A minibinder for the rod shape-determining protein RodA, from Gammaproteobacteria, has to meet two kinds of chemistry at one site. A target helix rich in leucine, isoleucine and valine lies beside loops and a strand that mix nonpolar side chains with histidines and charged groups. The problem is to cover the greasy surface while giving any polar group that loses its water a suitable partner.

Target sequence: MINRLTKIFIVLTLASILSTLHSAGSVNKSLSKDTAKVFILSPKDKEIVENPITVIFGVTDMEIVPAGVNKKYSGHHHLLIDVENLPELSKPIPSDKNHMHFGKGQTSTSINLMKGDHTLQLLMGDYIHIPHEIPIYSEKITINVK

Starting binder: DEEDYDDDDYGDEMREFQLSELKAMLLSVIKKKMENPKSSPEVIELAIMAFIEYAKVYKLFKNGELSDEEIREMIHLLYEVLRELESAQ

In silico complex, binder last:
């Protein structure tokens, strides 16, 4: 009971802080170049793979920096695994086993997935994990894990 | 080949990383606002309040007292607060 009230109070306090901080309602999203692209260099769409799976990320016209570094035209990769629709672009990208973030500026990862079909897609996040004004995401690929 | 998400609790490792990032960014915002003579005392107070709430979230997480949904919601709120603090005077 007390622990549940503590959790509710945390949420209400954070929401109250947000409400107080809203002034003009205008939010400055991080800028991206309209020519920016991210793409999965490996694996290829429809590739049959074995664990561990090495996923290699590519980028053009944006700089990869660690999370927390607020630099113009920069961001870091998020890998969406088995995510049907892009997350809400006005909010931080979720972080869970289906939304991996690479906040140290990694450009590759090694993952293990259950046997069968999976989808992979990249989405770039800014210094606080929010997609840019012009969102930068890859085509979704499907791979089969042996 | 077996599934390998680093056999340990994969969600907890990611949550620990996110909370570490939030700590660093909140402290950085507080420092920047305090060092800037144009900063509103109200904004500085809100930044400190946000850090206090972060500390409560971290304690609950370390004690295993948050469900995956609860920690996800709290982390998302903390990132949204941080975004607004960065843009506030």
């Amino acid at each position: 009971m007390i622990n549940r009230l503590t959790k509710i109070f945390i949420v209400l306090t954070l929401a109250s802080i947000l409400s107080t901080l809203h002034s003009a309602g205008s939010v400055n999203k991080s800028l991206s170049k309209d020519t920016a692209k991210v793409f999965i260099l490996s694996p290829k769409d429809k590739e049959i793979v074995e664990n561990p799976i090495t996923v290699i990320f590519g980028v053009t016209d944006m700089e990869i920096v660690p999370a927390g570094v607020n630099k113009k035209y920069s961001g870091h990769h998020h890998l969406l695994i088995d995510v049907e629709n892009l997350p809400e672009l006005s909010k931080p990208i979720p972080s869970d086993k289906n939304h991996m973030h690479f906040g140290k500026g990694q450009t590759s990862t090694s993952i293990n997935l259950m046997k069968g079909d999976h989808t992979l897609q990249l989405l770039m996040g800014d210094y606080i994990h929010i997609p840019h004004e012009i969102p930068i995401y890859s085509e979704k690929i499907t791979i089969n894990v042996k | 080949d077996e599934e390998d998400y680093d056999d340990d609790d994969y969600g907890d490792e990611m949550r620990e990383f996110q909370l570490s990032e939030l700590k660093a960014m909140l402290l950085s915002v507080i420092k920047k606002k305090m060092e800037n003579p144009k900063s509103s005392p109200e904004v500085i107070e809100l930044a400190i309040m946000a850090f206090i709430e972060y500390a409560k979230v971290y304690k609950l997480f370390k004690n295993g007292e948050l469900s995956d949904e609860e920690i996800r919601e709290m982390i998302h709120l903390l990132y949204e607060v941080l975004r607004e603090l960065e843009s506030a005077q």

All structures and changes in binding described here come from computation, not from measurement.

In the starting model, binder helices 2 and 3 lie against the target helix from K7 to L21. Helix 3 also reaches the target loops around P92 and I128, while helix 1 meets target S95, H101 and H129. Each candidate is made from the template, the best design so far, and edits always name binder residues.

Q: What does M14→E, in helix 1, do to binding?

A: Computed binding stays about level. Methionine rests against target H101, and glutamate forms a hydrogen bond with the same histidine, apparently an even trade. Binder E84 also picks up a hydrogen bond to target H22, without net benefit. The starting design remains the template.

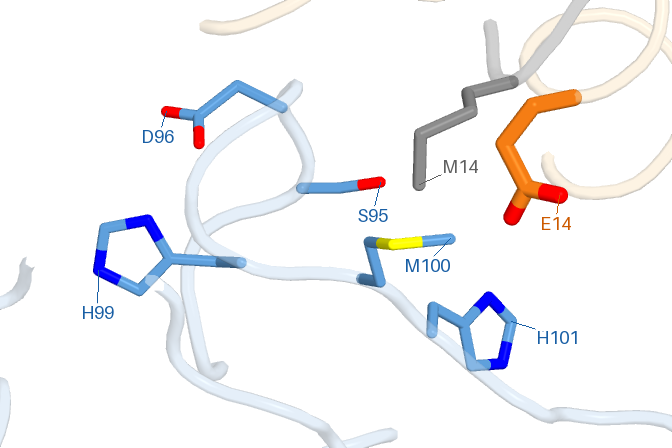
M14→E near target D96, M100 and H101, with the old side chain in gray, the new one in orange and target residues in blue. Only one of the repeated predictions is pictured each time, with dashes for its possible hydrogen bonds; the description keeps to bonds found in a majority of the models.

Q: How does Y5→F/E53→V/E70→L fare?

A: It is predicted to weaken binding and is dropped. In the template, Y5 in the opening loop touches target N112 and L113, E53 in helix 2 lies on target T13 and L14, and E70 in helix 3 forms a salt bridge with target K7. The candidate cannot be placed reliably on the target, so its contacts are unknown. Losing the charge pair is a plausible cause, but the three edits are not separated.

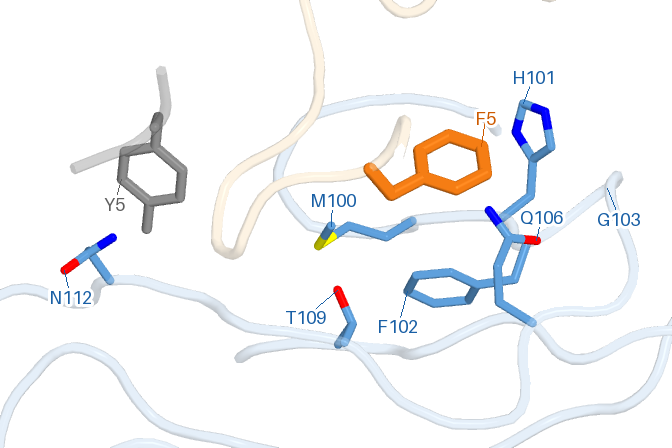
Y5→F, with the candidate overlaid on the template's pose, near target H101, F102 and N112.

Q: What follows from M25→L in helix 1?

A: The edit is predicted to be tolerated. Methionine touches target G68 and I128, whereas the shorter, branched leucine reaches only G68. Elsewhere, binder E84 gains target H22 and binder Y10 loses target M100. These shifts seem minor or offsetting, and the template stands.

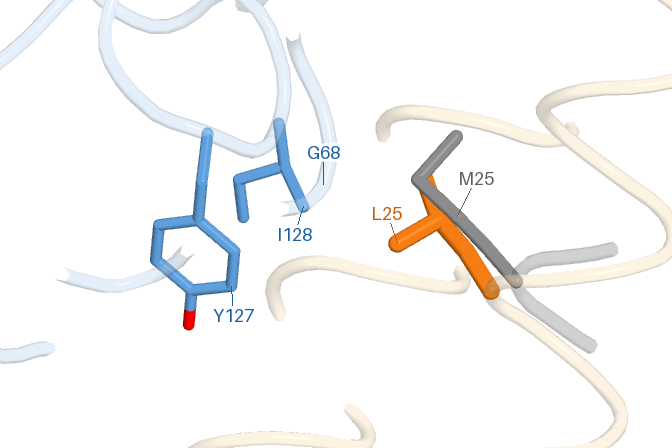
M25→L beside target G68, Y127 and I128.

Q: How does R72→K, in helix 3, compare with the template?

A: The two are about equal by the score. Arginine only grazes target D96, while lysine makes a salt bridge with it. An exposed charge pair may gain little over keeping both groups in water. The edit is not adopted.

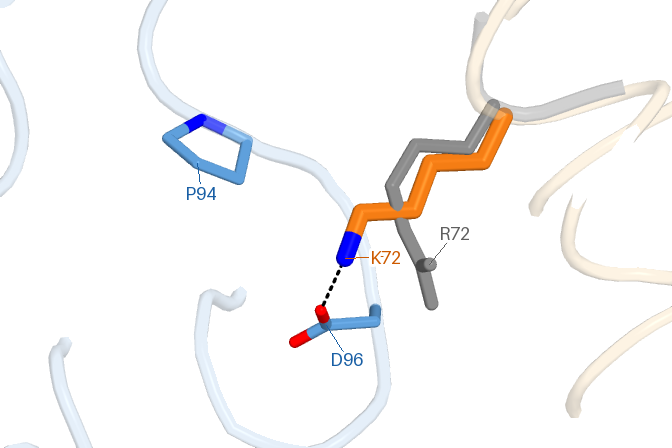
R72→K beside target P94 and D96.

Q: What is the effect of L60→W in helix 2?

A: Computed binding goes down. Leucine sits lightly by target N3, T6, K7 and I10. Tryptophan settles on target T6 and binder E21 gains target A67, but binder V57 leaves target I10 and binder E65 loses its hydrogen bond to target N3. The bulky ring probably displaces its neighbors, and leucine stays.

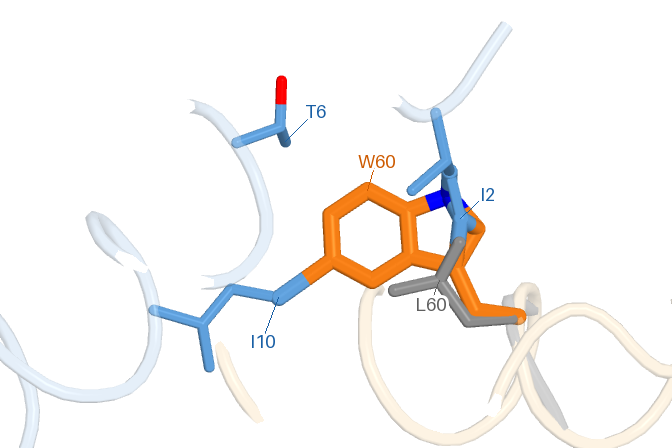
L60→W near target I2, T6 and I10, with the old binder overlaid on the new pose.

Q: What happens with E53→M/E73→V/M74→W?

A: This candidate is predicted to be severely damaging and is discarded. In the template, E53 meets target T13 and L14, while in helix 3, E73 brushes target V11 and M74 fits among target K7, I10 and V11. No dependable complex emerges afterward. A rigid tryptophan may not fit where flexible methionine does, although either accompanying edit could contribute.

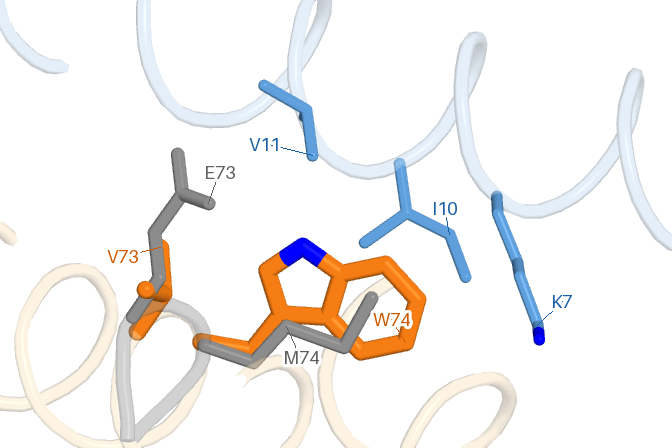
M74→W and E73→V with target K7, I10 and V11.

Q: Where does D4→E/Y5→S/M49→Y leave the design?

A: Computed binding hardly moves, so the template is kept. In the opening loop, position 4 trades a faint touch on target N112 for contact with M114, and serine gives up the tyrosine's contacts with target N112 and L113. In helix 2, Y49 only skims target I17, which methionine lay against. The surrendered contacts appear dispensable, unless the gains mask their loss.

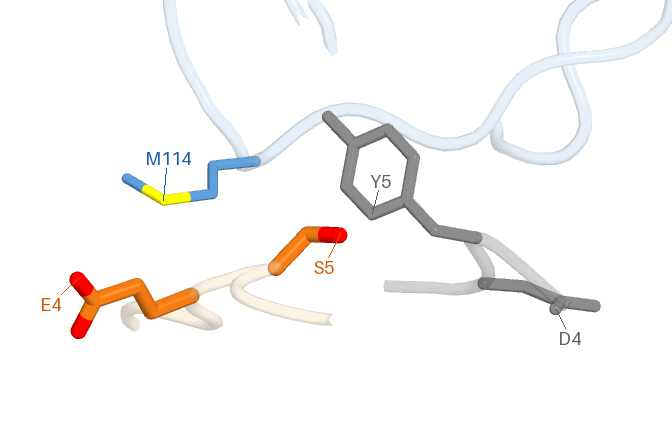
Y5→S and D4→E with target M114, the old binder overlaid on the new pose.

Q: What does H76→S/R83→G/S87→Q, all in helix 3, do?

A: It is predicted to strengthen binding and becomes the template. Position 76 is marginal to target P92 before and after. R83 lies against target V27, I128 and I130 and hydrogen-bonds to the backbone of S90, while glycine retains only a light touch on target Y127 and I128. Q87, longer than the unengaged serine, reaches target N28 and hydrogen-bonds to its backbone. The new bond and relief of crowding could both help, but no edit can take sole credit.

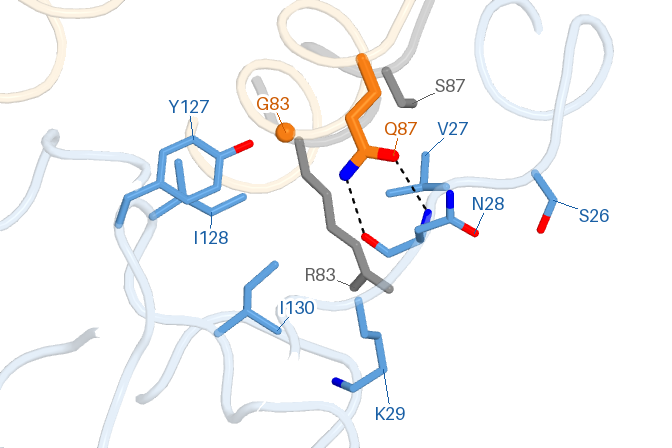
R83→G and S87→Q among target V27, N28, Y127, I128 and I130.

Q: How does G83→I fare?

A: It is inferior by the score. Where glycine scarcely meets the target, isoleucine contacts target P92, I128 and I130, and binder Y10 gains a hydrogen bond to the backbone of target D96. Added contacts do not explain a loss. Since the arginine design also trails the glycine one, bulk here may hinder the seating of helix 3. Glycine stays.

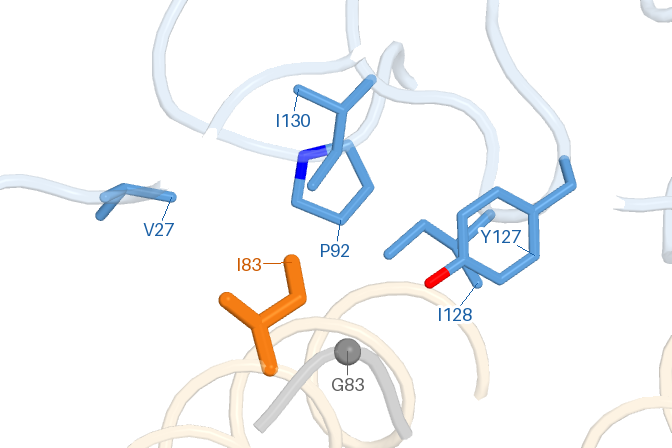
G83→I among target V27, P92, I128 and I130.

Q: What is the result of E70→A?

A: Computed binding falls steeply, and the edit is rejected. Alanine can neither pair with the charge of target K7 nor extend along it as glutamate does, and the model finds no trustworthy placement for the binder. This lone edit suggests that the salt bridge is an anchor, consistent with the earlier decline of the candidate carrying E70→L.

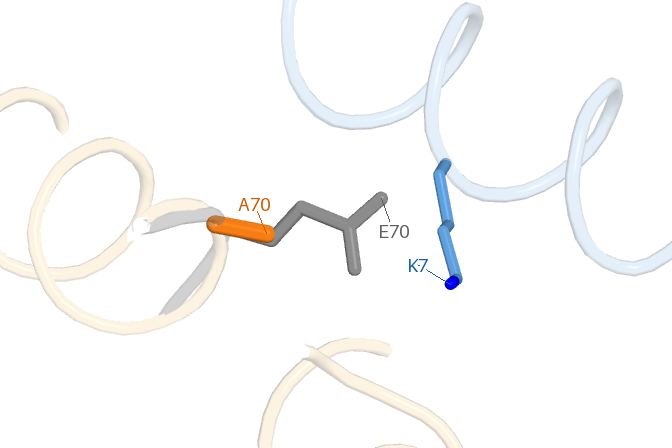
E70→A beside target K7, with the candidate overlaid on the template's pose.

Q: What comes of E53→L?

A: No real change in binding is predicted. Leucine keeps the glutamate's contacts with target T13 and L14 and adds F9 and I10. It suits this nonpolar surface, yet the wider contact brings no evident reward. The template keeps E53.

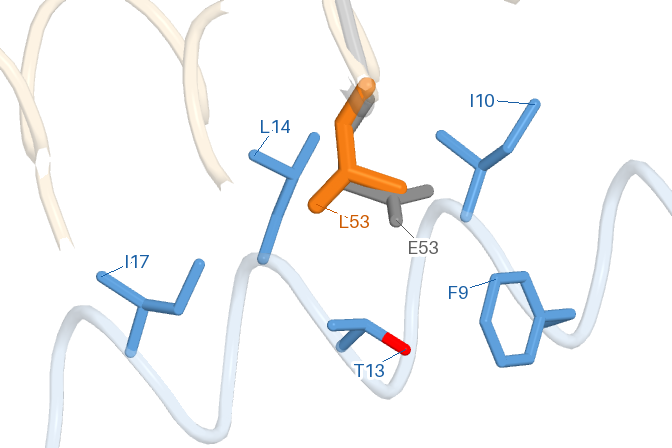
E53→L against target F9, I10, T13 and L14.

Q: How does the design respond to Y10→R in helix 1?

A: The edit is predicted to be tolerated but is not carried forward. Tyrosine leans on target M100, whereas arginine finds no lasting partner, and binder M14 gains contact with target D96. The aromatic contact seems easy to spare.

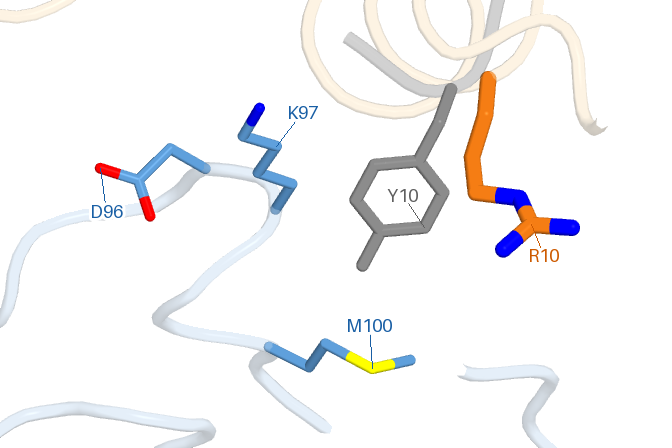
Y10→R near target D96, K97 and M100.

Q: What does A50→D/L77→I/A88→M do?

A: It is predicted to weaken binding greatly and is set aside. In the template, A50 in helix 2 is just within reach of target I17, L77 in helix 3 rests on target V11 and L14, and A88 in the tail grazes target L21. The new complex is too uncertain to read. A charge beside the greasy helix or altered branching at position 77 could be responsible, but neither is tested alone.

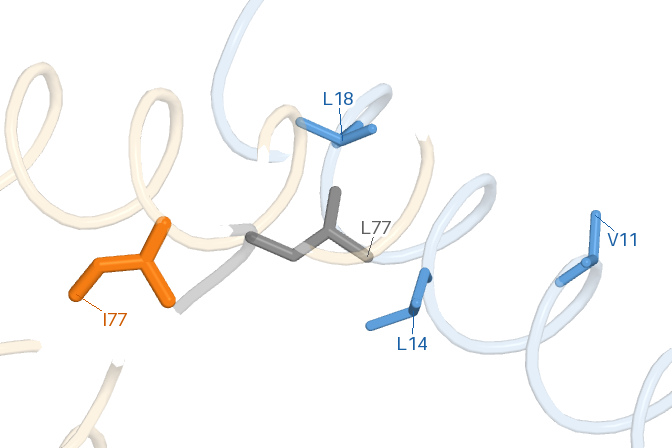
L77→I with target V11, L14 and L18.

Q: What is the effect of E80→Q in helix 3?

A: Computed binding goes up, and Q80 enters the template. Both side chains lie against target L18 and P92, so the contacts do not account for the difference. A likely reason is that a neutral amide costs less than a carboxylate to withdraw from water between nonpolar residues.

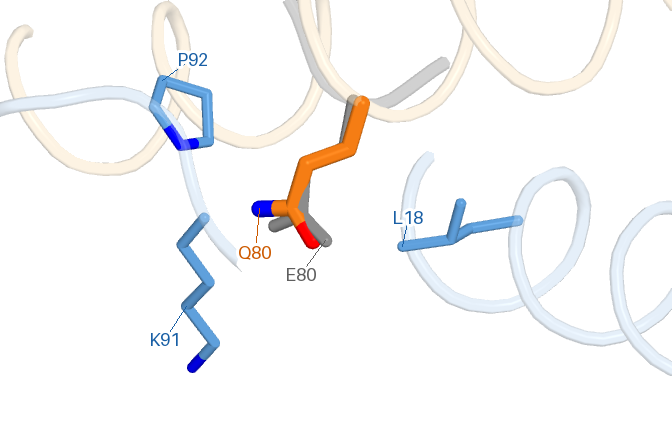
E80→Q with target L18, K91 and P92.

Q: How does E84→A, one turn along the same helix, compare?

A: It is superior by the score and is carried forward. In the current template, glutamate contacts target L18, L21, H22 and V27 and hydrogen-bonds to H22. Alanine keeps only target L21, while binder V81 gains target L14. Removing a charge from largely nonpolar surroundings, perhaps with closer seating of the helix, appears to outweigh the lost bond.

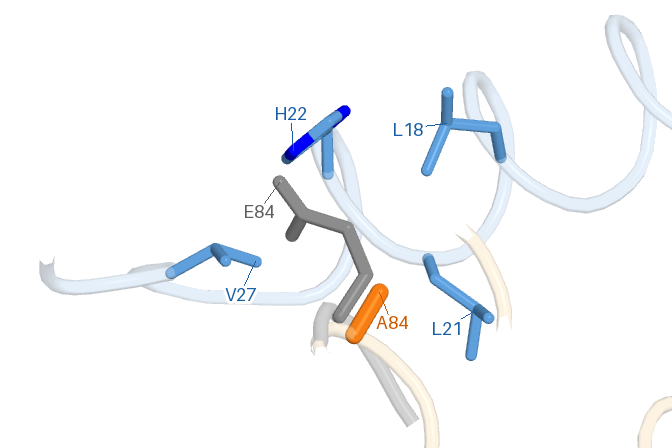
E84→A among target L18, L21, H22 and V27.

Q: What follows from D1→N/P37→G/M49→A?

A: Computed binding is essentially unchanged, and the template stands. Loop positions 1 and 37 have no stable hold on the target in either form. Alanine at 49 gives up most of the contact with target I17, while binder A84 gains target V27. As with the tyrosine candidate, M49 looks replaceable.

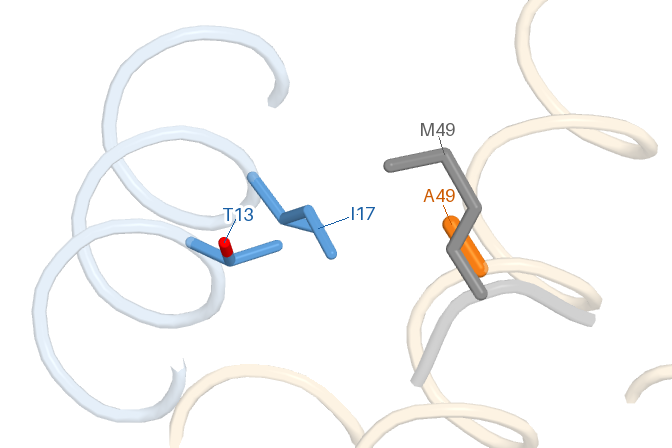
M49→A near target T13 and I17.

Q: What happens with E21→K/L60→M/E65→H?

A: The combination is predicted to be damaging and is not kept. In helix 1, lysine loses the glutamate's hydrogen bond to target H129 and merely brushes A67. M60 makes fuller contact with target N3, T6 and K7, and loop residue H65 preserves the hydrogen bonds to target N3 and K7. Binder M14 and F17 also let go of target D96 and H101, respectively. The losses cluster on helix 1, which casts suspicion on E21→K without isolating it.

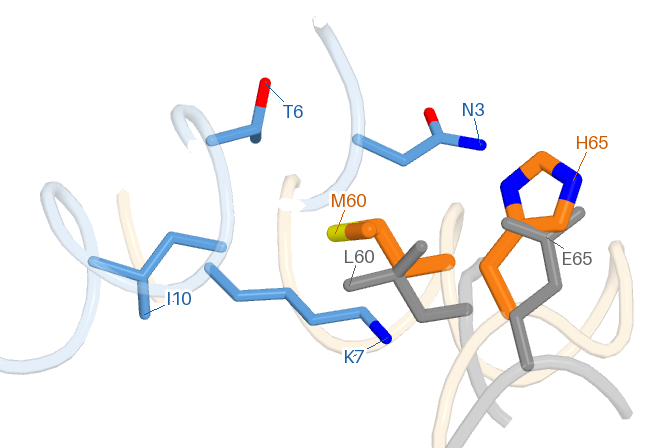
L60→M and E65→H with target N3, T6, K7 and I10.

Q: How does Y5→Q/L46→I/R72→L fare?

A: It roughly ties with the template by the score and does not replace it. Position 5 is now free of the target with either residue. In helix 2, I46 keeps target I17 and L21 but loses T20, and binder M49 slips off I17. L72 forfeits the salt bridge that R72 makes with target D96 in this template. These contacts seem secondary, though new ones from binder Y10 and A84 may compensate.

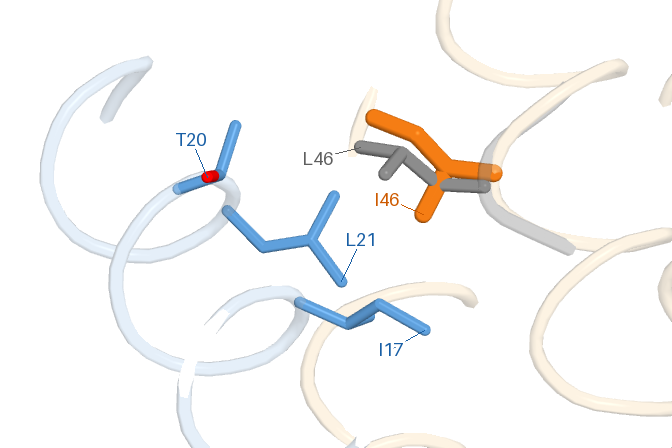
L46→I against target I17, T20 and L21.

Q: What is the result of K56→A in helix 2?

A: The edit is predicted to be neutral. Alanine touches target I10 as lysine does, suggesting that the carbons nearest the backbone suffice and the charge adds little. The template keeps K56.

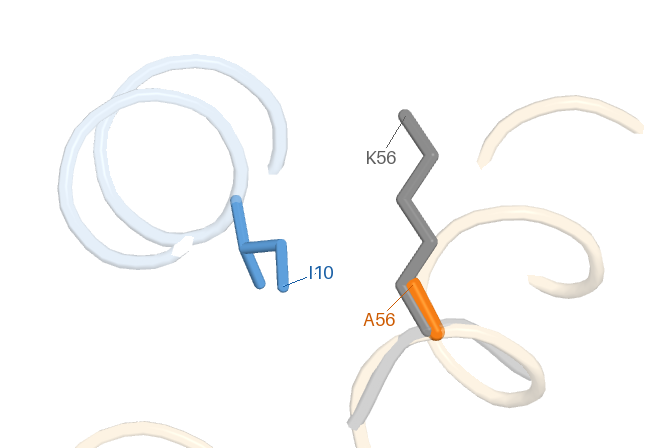
K56→A beside target I10.

The best design overall carries H76→S/E80→Q/R83→G/E84→A/S87→Q, all in helix 3. Its interface is modelled with confidence, and its computed binding is far above that of the start.

Final binder: DEEDYDDDDYGDEMREFQLSELKAMLLSVIKKKMENPKSSPEVIELAIMAFIEYAKVYKLFKNGELSDEEIREMISLLYQVLGALEQAQ

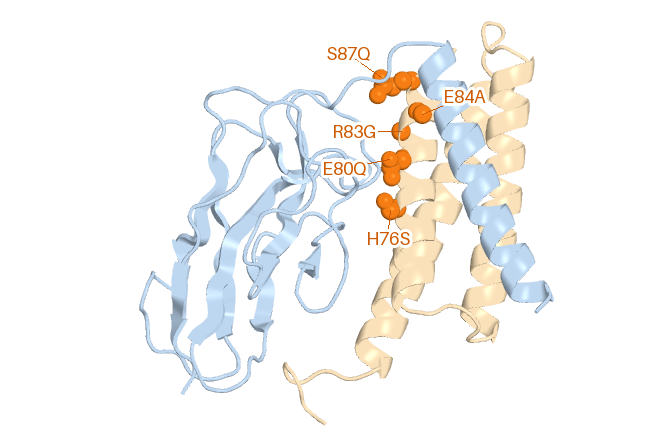
The whole final complex, with the target in pale blue, the binder in pale orange and the side chains that differ from the start as orange spheres.

The predictions favor a binder that covers the target helix from I10 to L21 with nonpolar side chains, here L46, V57, M74, L77, L78, V81 and L85. Most of these are implicated by their modelled contacts rather than by individual edits. At one end of that patch, an acidic residue at binder position 70, paired with target K7, is the clearest requirement. Hydrogen bonds from binder E65 to target N3 and from binder E21 to target H129 also look worth keeping, on less direct evidence.

Where helix 3 passes between the target helix and loops, the predictions favor uncharged and often small residues: glutamine at 80, glycine at 83 and alanine at 84. Glutamine at 87 reaches the backbone of target N28, although its own share of the gain is unknown. Binder positions 10, 14, 25, 49, 53, 56 and 72 accept some variation.

The predictions argue against removing the charge at binder position 70, placing tryptophan at 60 or isoleucine at 83, and leaving carboxylates against target L18. Extra contacts alone are a poor guide at this site, where a side chain that touches less can give better computed binding.